Scientist: The target is a bacterial DNA-binding transcriptional regulator of the ArsR family: MTSSEERAGQDAEARADAFFHALADRTRRDILRRVLAGEHSVSTLAERYDMSFAAVQKHVAVLERAGLLTKRRVGRQALATGDVEAVRSMSAMLTELEGIWRGRVARMDDLLAEPSGPAAITEETTTAAPTTEKD

The starting binder is an antibody Fv: VH: QVQLVQSGAEVKKPGASVKVSCKGSGYTFTDYYMHWVRQAPGQRLEWIGEIDPGDGGAKYNQKFKGRVTLTVDISASTAYMELSSLRSEDTAVYYCARGSDKIEPGLIDIWGQGTLVTVSS VL: DVVMTQSPLSLPVTPGEPASISCRSSQSLLDSDGNTFFNWYLQKPGQSPQLLIYGASNRASGVPDRFSGSGSGTDFTLKISRVEAEDVGVYYCMQDLLYPLTFGQGTKVEIK

Here is the predicted structure of the unmutated complex.
């Protein structure tokens, strides 16, 4: 393993830590929802919360450090926007964790479906029909 | 270099209004919030309000409800504080102070030189 | 409103000796991330206020290391390890968590 690979692994873990820290706060989750839906200034965001501009800026800074939003100057305004790619990256991480569990359940189903006799029933019918009921 | 230069001292009678100006230079005026703070003789500093020069949005200390108006003239890089219905208790030095960068979190770090407003009958 | 209470209000000092100023807030100035919305300002005679300490313990640019700040959610302390003649003036604590932003009464530091 090279120093570059070791540093990249440490950077990825640090980013994951920053992401989960940033979302462990109710105010920051609400801010993220708003900036994913559209662009907002800190002044506009602060209208929604019972705290100073300075306090809201600290929350925005935590989200920005986690890569969940970016700020930029546009004309006379400074606007925050959500980073969909950061959200997708963390969603993939959560999906990987679920996949570990699904793999374990699938192996247990295989063991319980031992081929010795009538227990070799068609288990694939229980796993072959992904439900389409979604809103 | 970053500077905030305020208008000169004023003497007013009770019931009048005063408008103090604060010209910013050495930075992009619309990138930073602007605060107003006053200090009566021998008293503590008292926050009046702040304004976002980009859209004119302002927040006020409710103590001054209805008497204070914060505005900006972007083309002149100048913020204004107007205080109406003056009372003798409004005699104070009035400061403008630059707040945080709208992009980068920061602090009230640069202060104007102050403007003495004297309200006497 | 968040009330900021300083003690002492007058602090005569001898150059070269330590000094300590306390400030108490009427409610916690700590957010969910442990950020502390507490600051110290110095107003030297005839001058505008200047920032000394932000976030309870961080020295502002150009502030000598003889100044240090500390504190927990409602109780804060400014220390000057060795007072110099240029340190005279009025020291104010300030909170910037909740509107209105509020200052302490001030502590006048002067040479004995």

Where do they meet?

Colleague: Binder residues are marked HC or LC, for heavy or light chain, and numbered sequentially along each chain; unmarked residues are the target's. The HC surrounds F53 and reaches S43, Q57 and the stretch from K71 to A78. The LC follows the backbone around S52 and meets H21, D25, R28 and K58. All structures here are predicted, and each binding outcome comes from scoring their interfaces rather than from measurement.

Scientist: With that as the template, our running best, what does HC D52L do?

Colleague: The aspartate hydrogen-bonds to S43. This mutant scores below the template. It has no reliable modelled pose, so I can only infer that losing the bond goes uncompensated in this setting.

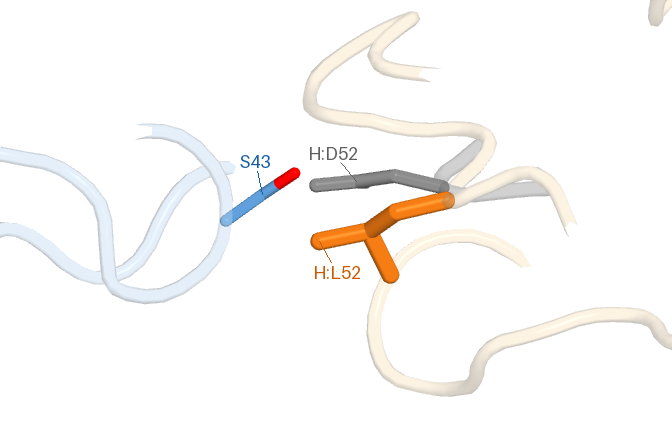
HC D52L beside S43, with the old side chain gray, the new one orange and the target blue. Throughout, dashed lines are the polar contacts of just the one model drawn; the text goes by what most predictions agree on, which may be fewer bonds.

Scientist: What about HC G54D/LC F37Y?

Colleague: HC G54 grazes R76, while LC F37 rests against A55 and K58. Predicted affinity decreases. Both swaps add bulk and polarity, but the binder's placement is uncertain and neither can be singled out.

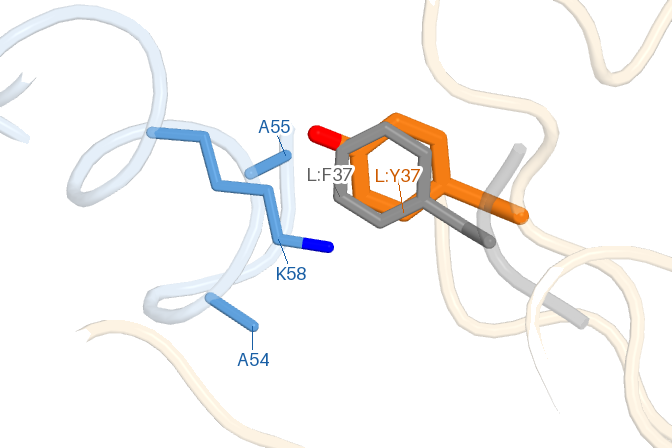
LC F37Y with A54, A55 and K58.

Scientist: And HC D55N/LC D31T?

Colleague: HC D55 lightly contacts Q77, as LC D31 does K58. The mutant is expected to be a far weaker binder, and no dependable pose emerges. Each swap removes a negative charge, which may matter against a site rich in lysine and arginine.

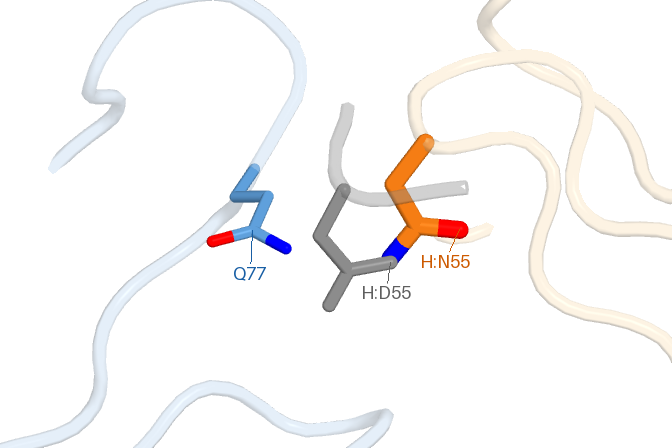
HC D55N next to Q77.

Scientist: How does HC K102W fare?

Colleague: This CDR-H3 lysine hydrogen-bonds to the R76 backbone and leans on A78. The swap scores below the template. Without a trustworthy pose the cause is unclear, though a rigid ring may be harder to accommodate than a flexible chain.

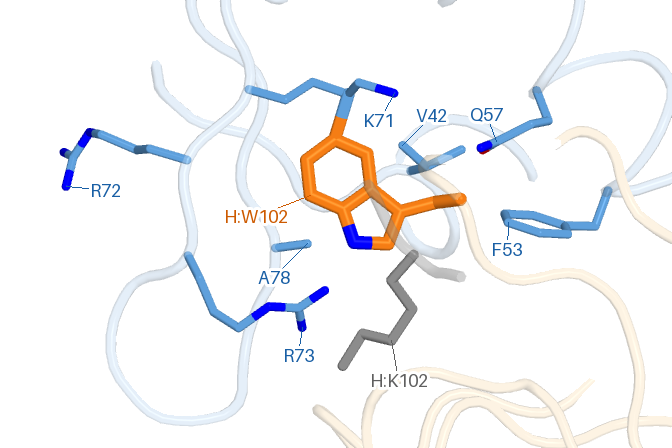
HC K102W among V42, F53, Q57, K71, R73 and A78.

Scientist: What happens with HC Y33L/E104Y?

Colleague: HC Y33 lies against F53, and HC E104 skims Q57 and K71. Predicted affinity is essentially unchanged, so the template stays. Leucine still meets F53, the new tyrosine touches A54 and K58, and LC F37 gains A54. However, HC E50 and HC K59 leave F53, and HC K102 leaves A78. Gains and losses may cancel.

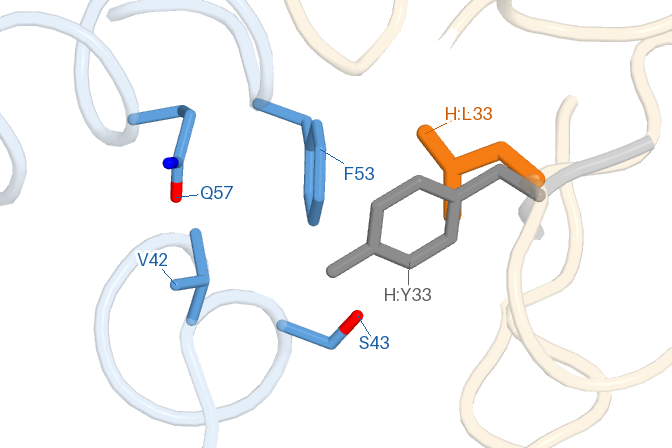
HC Y33L with V42, S43, F53 and Q57.

Scientist: What about HC P105R/LC D33T?

Colleague: HC P105 sits against Q57. LC D33 hydrogen-bonds to H21 and forms a salt bridge with R28. This mutant scores far below the template and cannot be placed reliably. Threonine cannot keep that salt bridge, and arginine adds positive charge while removing proline's restraint on the loop. Either could be costly.

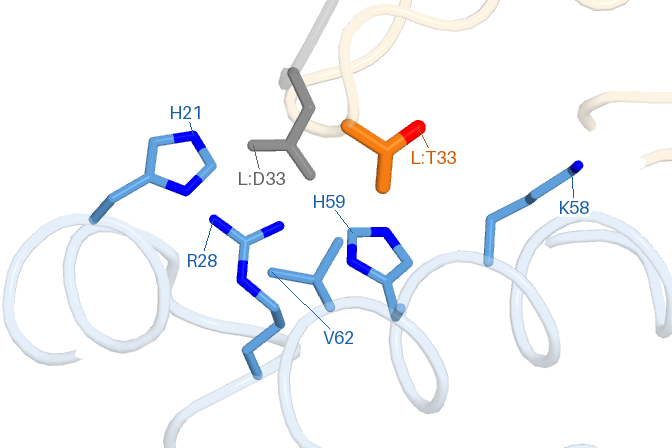
LC D33T amid H21, R28, K58, H59 and V62.

Scientist: And HC Y33I alone?

Colleague: That again replaces the tyrosine against F53. Predicted affinity increases, and this becomes the template. Isoleucine keeps the F53 contact and HC S100 gains one, while the same contacts disappear as with HC Y33L/E104Y. A compact, branched side chain may fit better beside the ring. We cannot rank it directly against leucine, which comes with another swap.

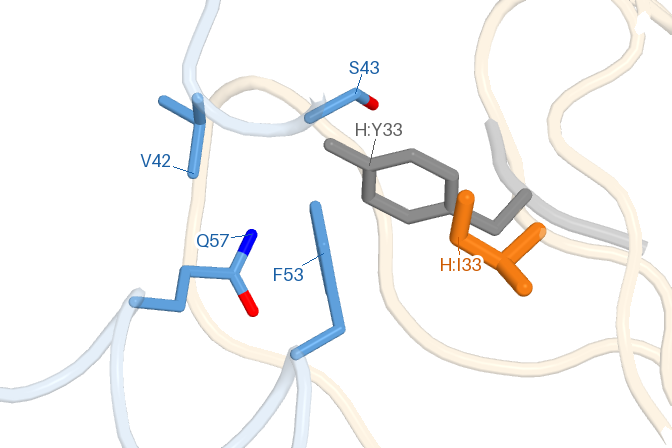
HC Y33I with V42, S43, F53 and Q57.

Scientist: On that template, what does HC K102W/LC Y99E do?

Colleague: HC K102 now touches F53 and still bonds to the R76 backbone. LC Y99 lies along M51 and S52 and hydrogen-bonds to the F53 backbone. The mutant is expected to be a weaker binder. Tryptophan nevertheless reaches V42, Q57, V60, K71 and A78, and the glutamate's backbone bonds to that of D50. Neighbouring CDR-H3 residues lose contacts with F53, Q57 and R73, so the large ring may disturb its loop, although the glutamate could also contribute.

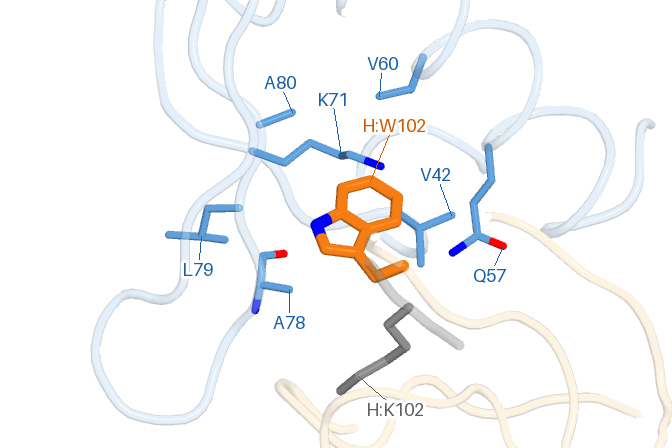
HC K102W among V42, Q57, V60, K71 and A78.

Scientist: How about HC L107Q/LC Y99V?

Colleague: HC L107 makes no consistent target contact, and LC Y99 meets M51, S52 and F53 as before. This mutant scores far above the template and replaces it. Valine touches S52 and makes a backbone-to-backbone hydrogen bond with D50. HC E50 now contacts F53 and bonds to its backbone, and HC D55 bonds to S41, while CDR-H3 gives up some contacts.

Removing the tyrosine may make room for HC E50, since the same gains appear in the LC Y99E mutant. Yet that mutant scores below its template, so these contacts are not the whole explanation. HC Q107 has no steady contact either, but could act indirectly.

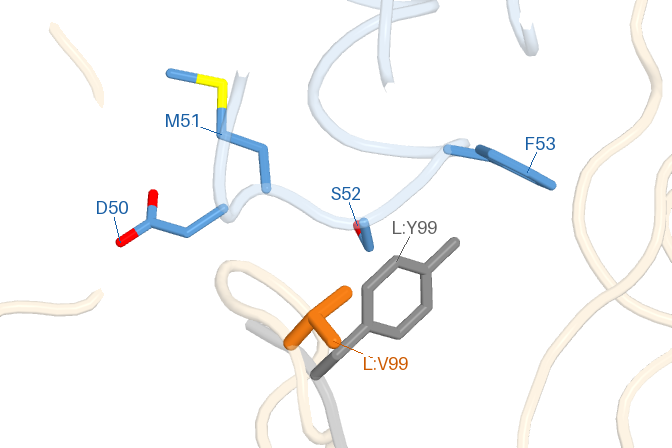
LC Y99V beside D50, M51, S52 and F53.

Scientist: What does HC G57W do from there?

Colleague: The glycine just brushes S43 and F53. Predicted affinity decreases. Tryptophan lies against S43 and E47 and bonds to the S43 backbone, but HC D55 loses its bond to S43, HC E50 its packing with F53, and HC K59 its packing with A46. The bulk probably displaces useful CDR-H2 neighbours.

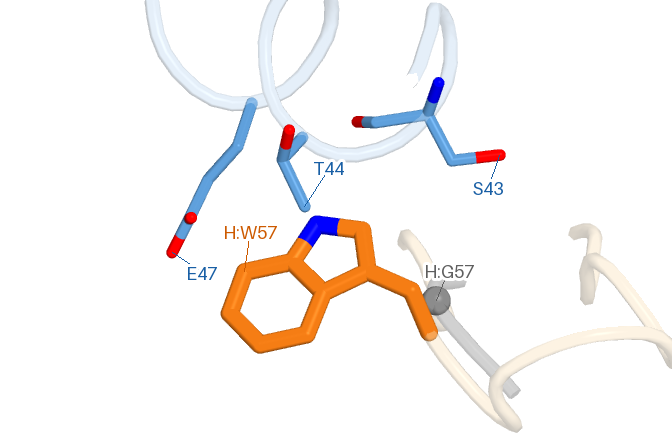
HC G57W with S43, T44 and E47.

Scientist: And HC D55E?

Colleague: The aspartate hydrogen-bonds to S41 and S43 and touches Q77. The mutant scores below the template. Glutamate keeps those bonds and adds one to Q77, so the contacts do not explain the result. A longer side chain may cost more to hold still.

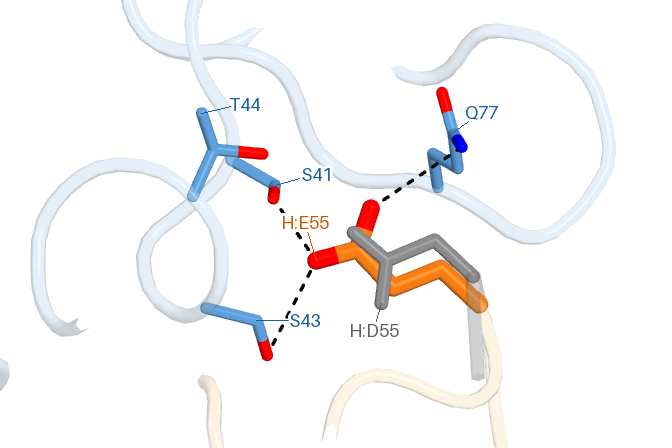
HC D55E with S41, S43, T44 and Q77.

Scientist: What about HC K59W?

Colleague: The lysine hydrogen-bonds to the backbones of A46, Y49 and M51, and rests against A46 and F53. A weaker binder is expected. Tryptophan touches S43, A46 and E47 but makes none of those bonds, and HC E50 loses F53. Lysine's amino group likely suits this cluster of carbonyls in a way the ring cannot.

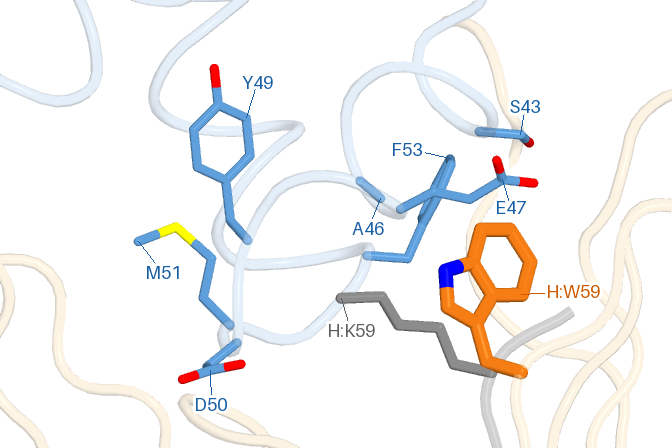
HC K59W among S43, A46, E47, Y49, M51 and F53.

Scientist: How does HC K102Q/LC V99F come out?

Colleague: Here HC K102 bonds through its backbone to K71, while LC V99 pairs with the D50 backbone and touches S52. Predicted affinity decreases sharply, leaving no credible pose. An aromatic ring back at LC 99 might crowd HC E50, but its effect cannot be separated from the loss of the lysine.

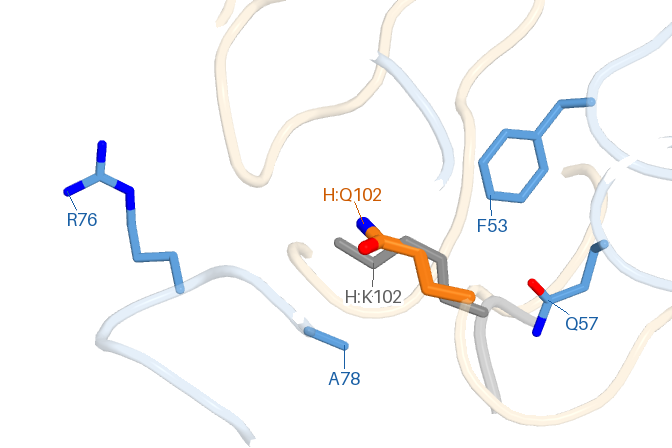
HC K102Q with F53, Q57, R76 and A78.

Scientist: And HC D52L/LC N35D?

Colleague: In this template HC D52 touches S43 without a hydrogen bond, and LC N35 lies against K58. The mutant is expected to be a stronger binder and becomes the template. Leucine nestles against V42, S43 and F53, and LC D35 forms a salt bridge with K58. HC I33 gains A54 and Q57, while HC K102 loses K71 and LC F37 loses K58.

HC D52L alone lowers predicted affinity in the starting design. It may cost less here, with no hydrogen bond to lose, or the new salt bridge may outweigh it.

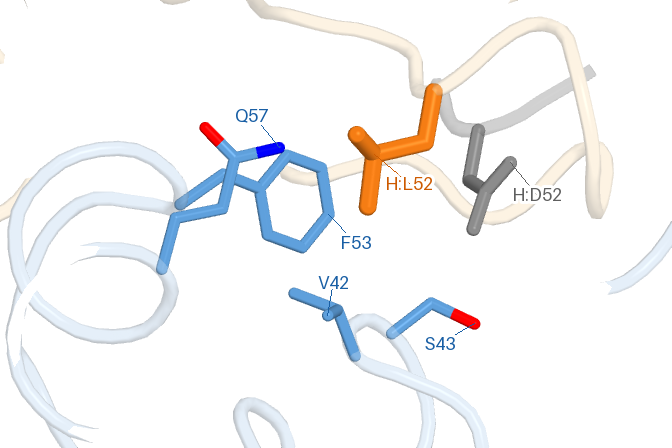
HC D52L with V42, S43, F53 and Q57.

Scientist: Which design is best overall?

Colleague: That one, carrying HC Y33I/D52L/L107Q and LC N35D/Y99V. It scores far above the start, with a confidently predicted interface: VH: QVQLVQSGAEVKKPGASVKVSCKGSGYTFTDYIMHWVRQAPGQRLEWIGEILPGDGGAKYNQKFKGRVTLTVDISASTAYMELSSLRSEDTAVYYCARGSDKIEPGQIDIWGQGTLVTVSS VL: DVVMTQSPLSLPVTPGEPASISCRSSQSLLDSDGDTFFNWYLQKPGQSPQLLIYGASNRASGVPDRFSGSGSGTDFTLKISRVEAEDVGVYYCMQDLLVPLTFGQGTKVEIK

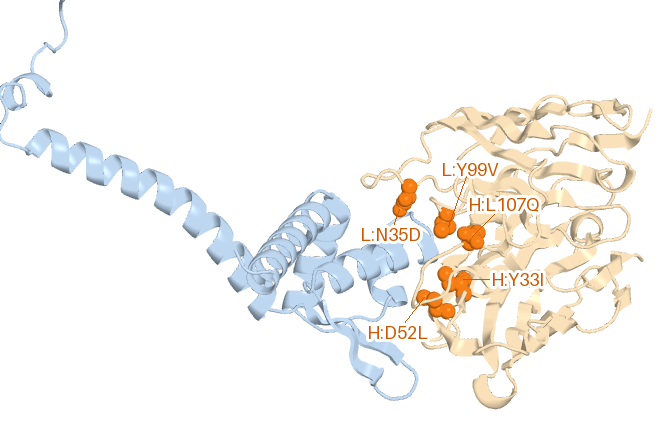
The final complex, with the target pale blue, the binder pale orange and side chains differing from the start as orange spheres.

Scientist: So what does this target want from a binder?

Colleague: The predictions favor aliphatic side chains around F53: isoleucine at HC 33 and, at least alongside LC D35, leucine at HC 52. Nearby they favor well-placed polar groups, with HC E50 at the F53 backbone, the short HC D55 at S41 and S43, and HC K59 at the backbones of A46, Y49 and M51.

On the LC, they favor aspartates at 31, 33 and 35 around K58, with LC D33 also holding H21 and R28. LC 96 to 99 follow D50 to S52, largely through backbone bonds, and the best design has a small valine at LC 99, paired with HC Q107.

They disfavor tryptophan at HC 57, 59 or 102, a longer acid at HC 55, and the combinations that strip acids from CDR-L1 or return a ring to LC 99. Extra contacts alone do not promise higher predicted affinity, especially when they displace existing hydrogen bonds.